Client: My target is the small ribosomal subunit protein bS6 from the Microgenomates group, and my binder is a nanobody.

Target: MIILQLQKMSYNLTLVLKSTLNTEDRKKISQKVKSNFDKAKITQSDWGQKALAYPIKREASGVFINMDIETEERLKSDFEKTLNSDSNILRHLLIRTN

Starting design: QVQLQESGGGLVQAGGSLRLSCAAAGRIDGDYVMGWFRQAPGKEREFVGTMNLAIGITYYADSVKGRFIISRDNAKNTVYLQMNSLKPEDTAVYYCAAMELSKAGSYPEAYWGQGTQVTVSS

How does it sit?

Consultant: All structures and binding outcomes here are computed predictions, not measurements. Numbering runs sequentially along each chain, without an antibody scheme.

The nanobody covers the target's strands. Its CDR1 Val33 meets target Leu93, while framework Phe37 and Phe47 and CDR3 Met99 gather around target Ile95. In CDR2, Ile55 lies against target Trp47, Lys50 and Phe64. This design is our first reference.

Client: What is the impact of p.Tyr59Trp + p.Gly105Leu, in CDR2 and CDR3?

Consultant: Predicted binding strength decreases. Binder Tyr59 rests on target Asn12 and hydrogen-bonds to Asp68, while Gly105 grazes target Glu80. The variant has no reliable pose, so blaming the missing hydroxyl or added bulk is only a guess.

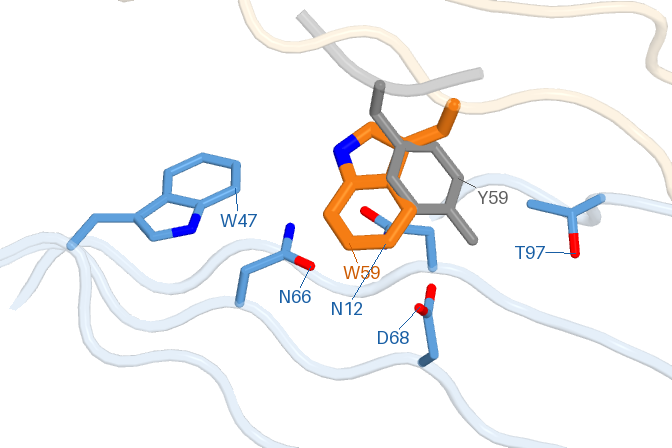
Mutation p.Tyr59Trp near target Asn12 and Asp68, with the old side chain gray, the new one orange and target residues blue. Throughout, dashed lines are the polar contacts of just the one model drawn; only those that persist from model to model count as bonds in the text.

Client: Briefly, how does p.Ile57Ser + p.Met99Leu change binding?

Consultant: It boosts predicted binding and becomes the reference. In CDR2, Ser57 keeps isoleucine's contact with target Trp47. Leu99 reaches target Leu93 as well as Ile95, possibly fitting that hydrophobic patch better than methionine. Binder Asp31 also gains a salt bridge to target Arg91. Both mutations carry forward, and their effects cannot be separated.

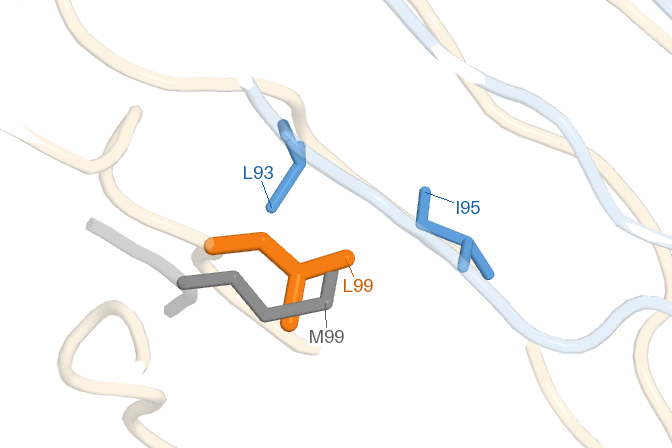
Mutation p.Met99Leu beside target Leu93 and Ile95.

Client: If built, would p.Ile55Leu + p.Ser102Gln + p.Ala104Trp beat the reference?

Consultant: Probably not; it is predicted to fall short. Leu55 keeps the same partners. In CDR3, Gln102 adds a hydrogen bond to target His92, and Trp104 spreads over target Lys57, Asn84 and Ser87, where alanine only brushes Asn84. However, binder Tyr59 loses its hydrogen bond to target Asp68, so losses elsewhere may outweigh the additions.

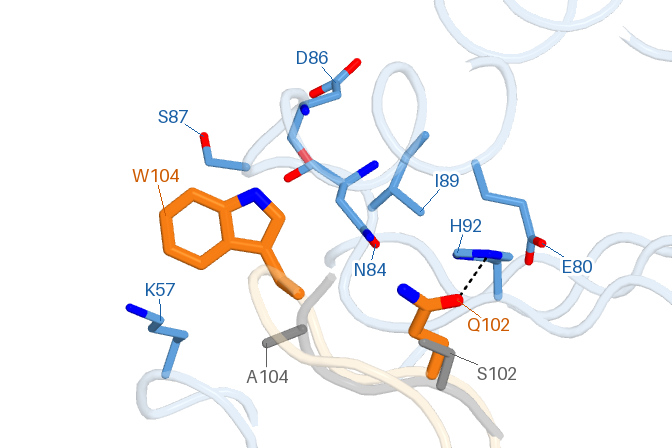
Mutations p.Ala104Trp + p.Ser102Gln near target Lys57, Asn84 and His92.

Client: What does p.Ile55Lys + p.Ser57Asp do to binding strength?

Consultant: It falls sharply in the prediction, and no dependable pose emerges. Both original residues lean on target Trp47, and placing charges against that aromatic surface may cost too much in lost hydration.

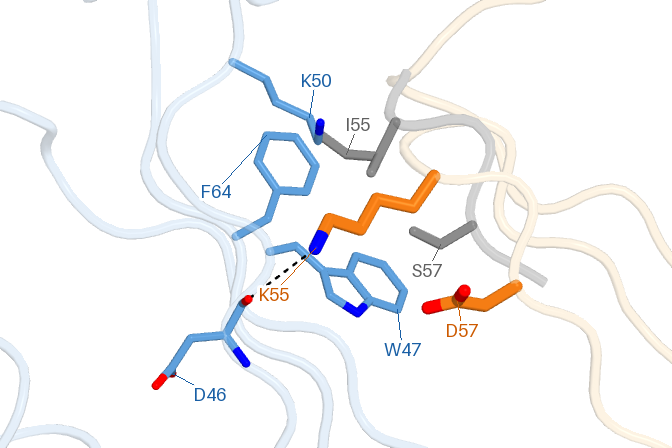
Mutations p.Ile55Lys + p.Ser57Asp near target Trp47, Lys50 and Phe64.

Client: How does p.Asn52Ile + p.Tyr59Ile + p.Leu99Asp alter binding?

Consultant: It greatly boosts predicted binding, and all three mutations enter the reference. The pose shifts. In CDR2, Ile52 trades asparagine's contact with target Trp47 for Thr14 and Leu93. Ile59 keeps target Asn12 but exchanges Asp68 and Thr97 for Trp47 and Ile95. Asp99 gives up leucine's packing for a salt bridge to target Arg91, replacing the one from binder Asp31.

Binder Glu100 also gains a backbone hydrogen bond to that arginine, and framework Asp62 bonds to target Ser10 and Thr97. Plausibly, the isoleucines take over the hydrophobic patch, freeing position 99 to pair with a charge.

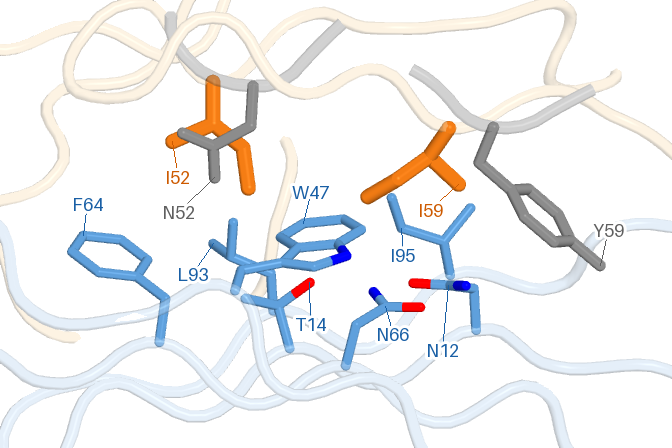
Mutations p.Tyr59Ile + p.Asn52Ile among target Thr14, Trp47, Leu93 and Ile95.

Client: Would p.Gly30Val + p.Thr58Val + p.Gly105Ala, one in each CDR, outdo this reference?

Consultant: Probably not; it is expected to fall far short. Val30 meets target Ala53, whereas glycine skims Tyr54, but Val58 and Ala105 lose their predecessors' faint contacts. The binder's Asp99 salt bridge disappears, and its Leu101 leaves target Ile56. Replacing flexible glycines may disturb the loops.

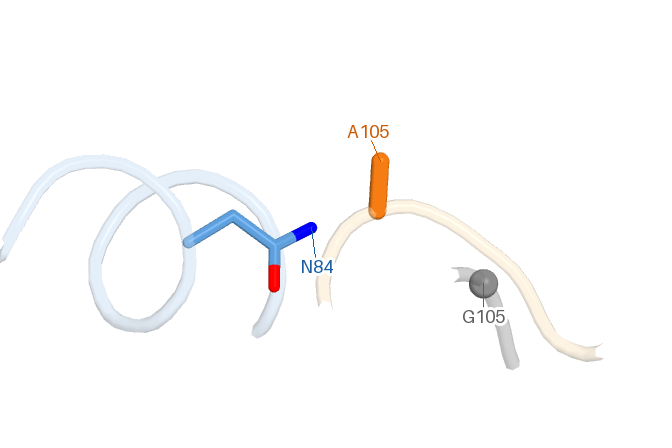
Mutation p.Gly105Ala with target Asn84.

Client: What is the effect of p.Ile52Lys + p.Ser57Leu?

Consultant: Computed binding strength drops steeply. In the reference, Ile52 sits on target Thr14 and Leu93, and Ser57 on target Trp47. The variant cannot be placed reliably, though burying lysine's charge is a plausible problem.

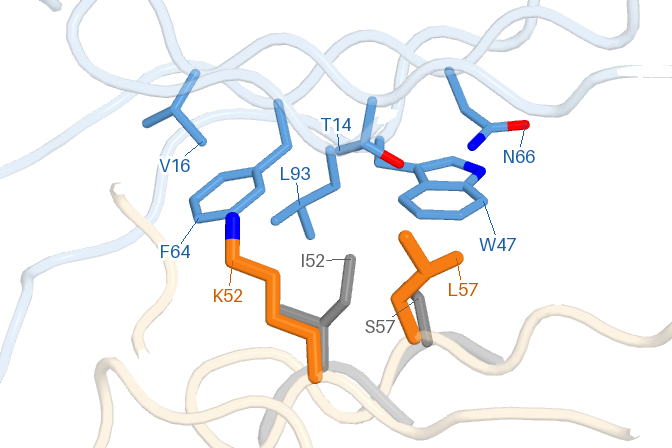
Mutations p.Ile52Lys + p.Ser57Leu overlaid on the reference pose, near target Thr14, Trp47 and Leu93.

Client: How does binding respond to p.Ile55Val + p.Ser102Arg?

Consultant: It erodes badly in the prediction. Val55 retains isoleucine's partners, and Arg102, like serine, hardly engages the target. Binder Asp99 and Glu100 lose their bonds to target Arg91, perhaps because another positive charge now lies nearby.

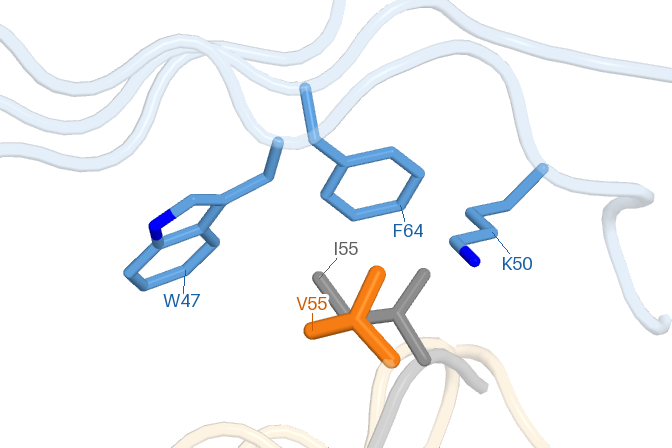
Mutation p.Ile55Val against target Trp47, Lys50 and Phe64.

Client: Would a p.Gly30Leu + p.Ile55Met variant bind better than the reference?

Consultant: Probably not; its modelled binding is far weaker. Leu30 merely brushes target Ala53 instead of Tyr54, and Met55 keeps the same neighbours. Binder Asp99 and Glu100 again release target Arg91, which the local contacts do not explain.

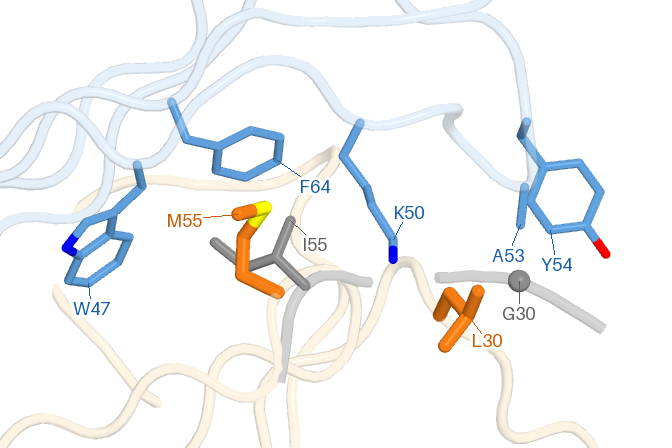
Mutations p.Ile55Met + p.Gly30Leu near target Trp47, Ala53 and Phe64.

Client: What impact does p.Gly30Arg + p.Ile59Val have?

Consultant: Predicted binding strength decreases greatly. Arg30 settles against target Tyr54, but Val59 holds only target Asn12, losing Trp47 and Ile95. Valine may be too short to span that surface. The binder's Asp99 salt bridge also goes.

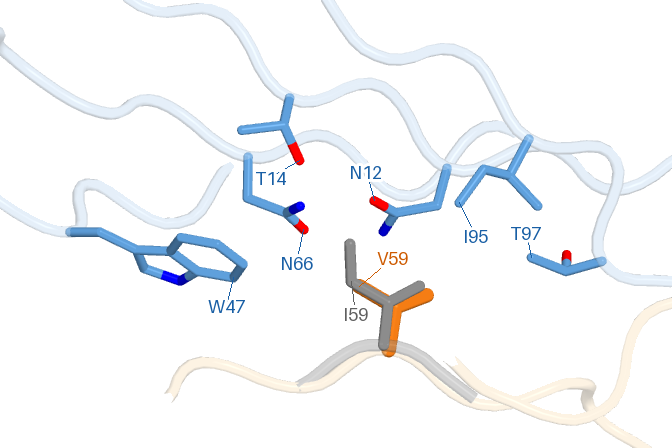
Mutation p.Ile59Val near target Asn12, Trp47 and Ile95.

Client: What does p.Gly30Pro + p.Ser102Gly + p.Tyr107Pro do?

Consultant: It severely erodes predicted binding. Pro30 contacts target Ala53 and Tyr54, and Gly102 pairs backbones with target His92. But CDR3 Tyr107 covers target Leu93 and Ile95, which proline does not. That loss, with the broken Asp99 salt bridge, probably outweighs the gains.

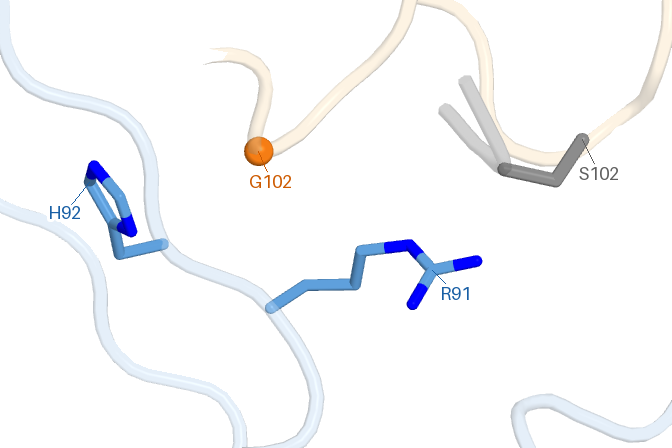
Mutation p.Ser102Gly near target Arg91 and His92, with the old binder overlaid on the new pose.

Client: Assuming p.Asp31Phe + p.Glu100Asp were built, would it come out ahead?

Consultant: Probably not; it is predicted to trail far behind. Phe31 nestles among target Val16, Leu52, Ile56 and Phe64, sacrificing aspartate's hydrogen bonds to the backbone of target Ala53 and Tyr54. Asp100 loses the backbone bond to target Arg91. Binder Leu101 also leaves target Phe64, so the new ring may simply displace existing packing.

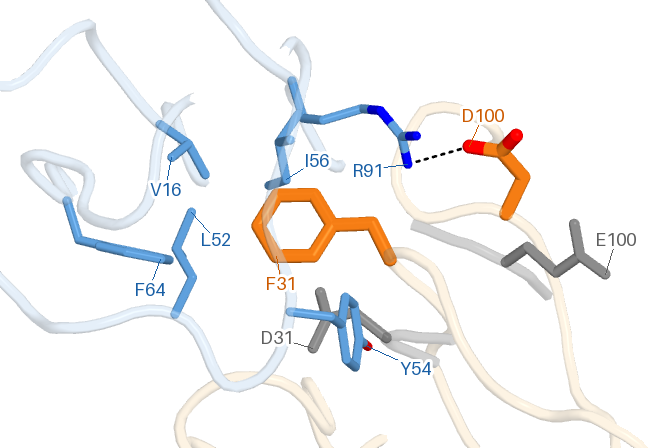
Mutations p.Asp31Phe + p.Glu100Asp near target Ile56, Phe64 and Arg91, with the old binder overlaid on the new pose.

Client: How is binding strength affected by p.Thr50Ser + p.Ile55Ala + p.Leu101Phe?

Consultant: It is computed to fall steeply. CDR2 Ser50 stays as marginal as threonine, and Ala55 keeps its partners with less bulk. Phe101 swaps target Ile56 and Phe64 for Val16, Arg91 and Leu93. Binder Asp99 and Glu100 lose their hold on that arginine, possibly through crowding by the ring.

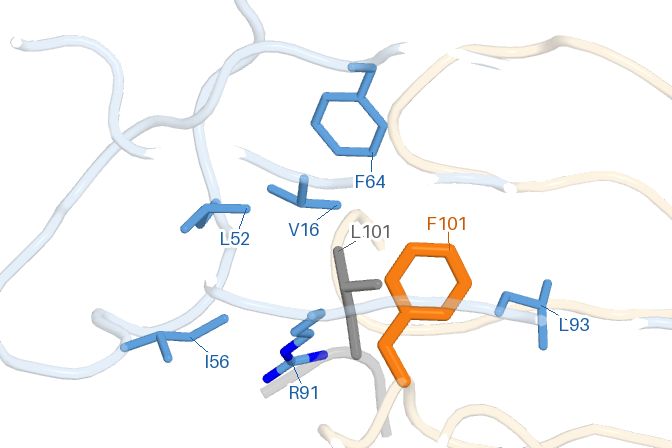
Mutation p.Leu101Phe among target Val16, Ile56, Arg91 and Leu93.

Client: What change comes with p.Ile52Val + p.Ile55Val?

Consultant: It erodes predicted binding. Val55 keeps its neighbours, while Val52 moves from target Thr14 and Leu93 to Trp47 and Phe64. Binder Ile59 loses target Ile95, and the Asp99 salt bridge breaks. The shorter side chains may seat CDR2 differently.

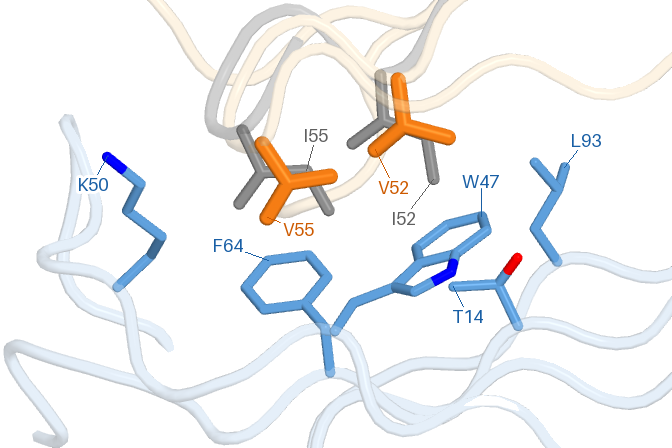
Mutations p.Ile55Val + p.Ile52Val near target Thr14, Trp47 and Phe64.

Client: Could p.Ser57Val + p.Ile59Tyr + p.Ser106Thr beat the reference?

Consultant: Probably not; binding is expected to be much weaker. Binder Ser57 and Ile59 both touch target Trp47, and CDR3 Ser106 grazes target Glu80. The variant gives no trustworthy pose. Tyrosine fits position 59 in the starting design, but may not suit the shifted arrangement.

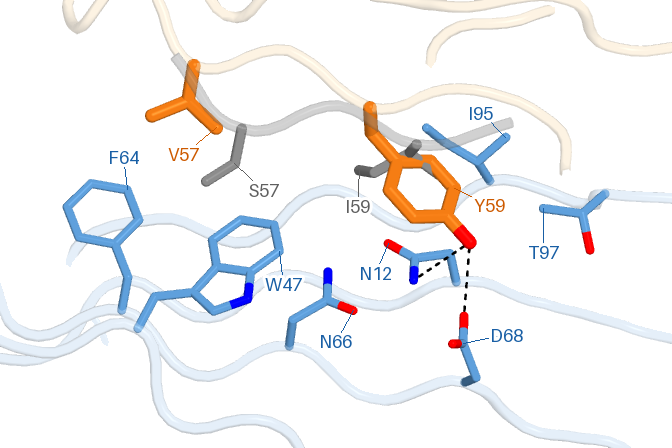
Mutations p.Ile59Tyr + p.Ser57Val near target Asn12, Trp47 and Ile95.

Client: What does p.Asp31Ala + p.Tyr107Leu mean for binding strength?

Consultant: A large predicted decrease. Ala31 cannot make aspartate's side-chain hydrogen bonds to the target loop, and Leu107 keeps target Leu93 but misses Ile95. The Asp99 salt bridge is also lost. Either mutation could be responsible.

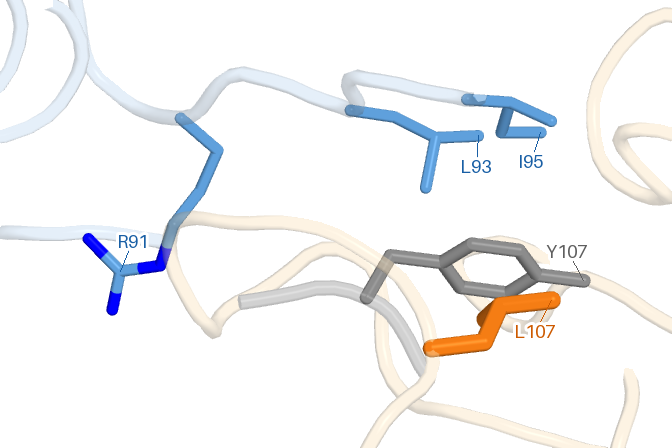
Mutation p.Tyr107Leu beside target Arg91, Leu93 and Ile95.

Client: How does p.Gly30Tyr + p.Ile52Ser change binding?

Consultant: It sharply erodes modelled binding, leaving the pose uncertain. Small, polar serine probably cannot replace Ile52 against target Thr14 and Leu93, and tyrosine adds bulk where binder Gly30 only skims target Tyr54.

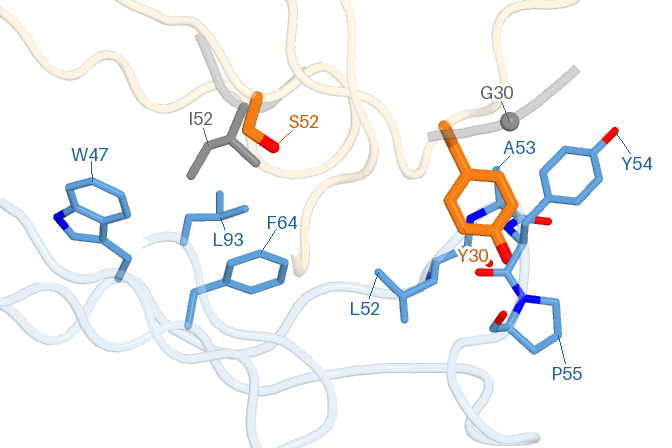
Mutations p.Ile52Ser + p.Gly30Tyr overlaid on the reference pose, near target Trp47, Tyr54 and Leu93.

Client: Would p.Ser106Asn + p.Tyr107Ala bind more tightly?

Consultant: Probably not; the prediction puts it behind. Asn106 exchanges a faint touch on target Glu80 for one on Asn84. Ala107 loses tyrosine's contacts with target Leu93 and Ile95, which seems the likelier cost, and binder Lys103 loses its backbone bond to target Arg91.

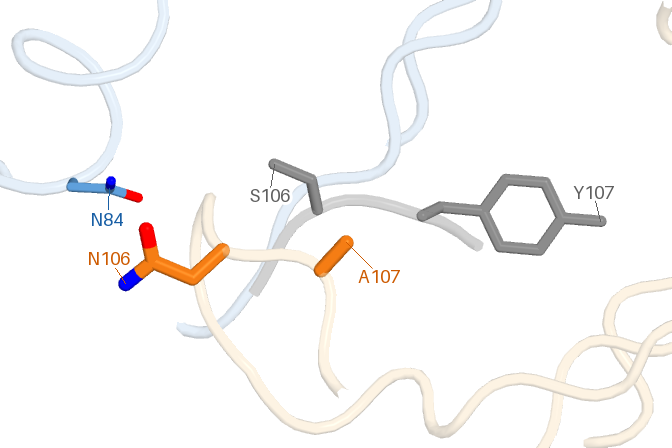
Mutations p.Tyr107Ala + p.Ser106Asn with target Asn84, the old binder overlaid on the new pose.

Client: What is the impact of p.Asp31Thr + p.Ile52Leu?

Consultant: Predicted binding strength drops greatly. Leu52 still meets target Thr14 and Leu93, but Thr31 lacks aspartate's hydrogen bonds to the target backbone. The pose shifts, and binder Asp99 and Glu100 lose their bonds to target Arg91. A missing CDR1 anchor or leucine's different branching could underlie the movement.

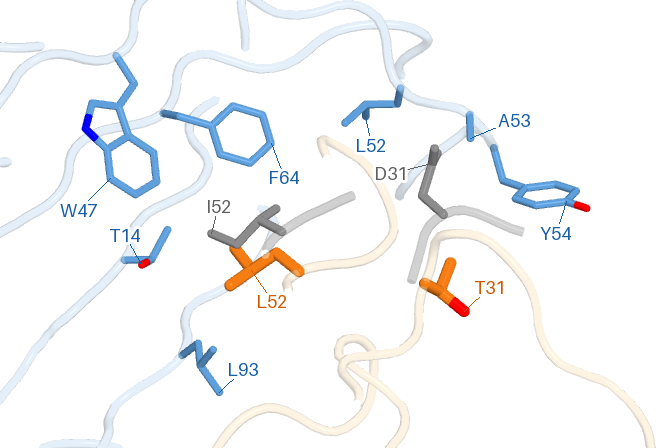
Mutations p.Ile52Leu + p.Asp31Thr near target Thr14, Ala53, Tyr54 and Leu93.

Client: Which design is best overall?

Consultant: The one carrying p.Asn52Ile + p.Ile57Ser + p.Tyr59Ile + p.Met99Asp relative to the start. It is predicted to bind far better, with a confidently modelled interface.

Final design: QVQLQESGGGLVQAGGSLRLSCAAAGRIDGDYVMGWFRQAPGKEREFVGTMILAIGSTIYADSVKGRFIISRDNAKNTVYLQMNSLKPEDTAVYYCAADELSKAGSYPEAYWGQGTQVTVSS

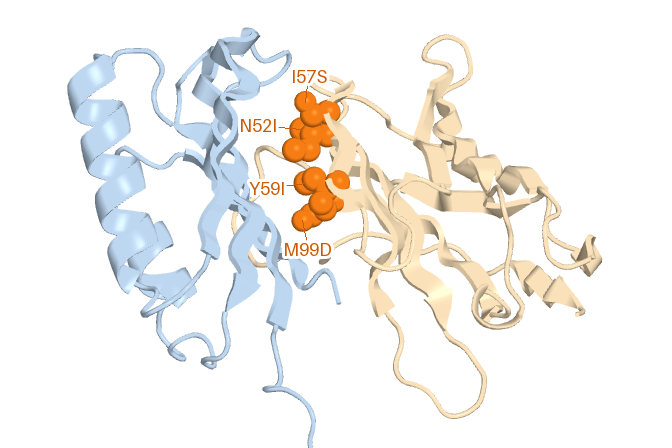
The whole final complex, with the target pale blue, the binder pale orange and side chains that differ from the start as orange spheres.

Client: What does this target want from a binder?

Consultant: The predictions favor well-fitted hydrophobic side chains across its strands: binder Ile52 on target Thr14 and Leu93, binder Ile55 on target Trp47, Lys50 and Phe64, and binder Ile59 reaching target Trp47 and Ile95. The binder's aromatic Phe47 and Tyr107 complete the cover around target Ile95, while a small serine suffices at binder position 57.

They also favor polar anchors: binder Asp31 on the backbone of target Ala53 and Tyr54, binder Asp62 at target Ser10 and Thr97, and binder Asp99 paired with target Arg91. CDR3 backbone bonds support that pairing, with Leu101 resting on target Ile56 and Phe64. Many variants predicted to be weaker lose the salt bridge even though Asp99 itself is unchanged.

The predictions discourage charges at binder positions 52 and 55, shortening the isoleucines, and replacing Gly30, Asp31 or Tyr107. Because every variant combines mutations, these position-by-position preferences remain inferences.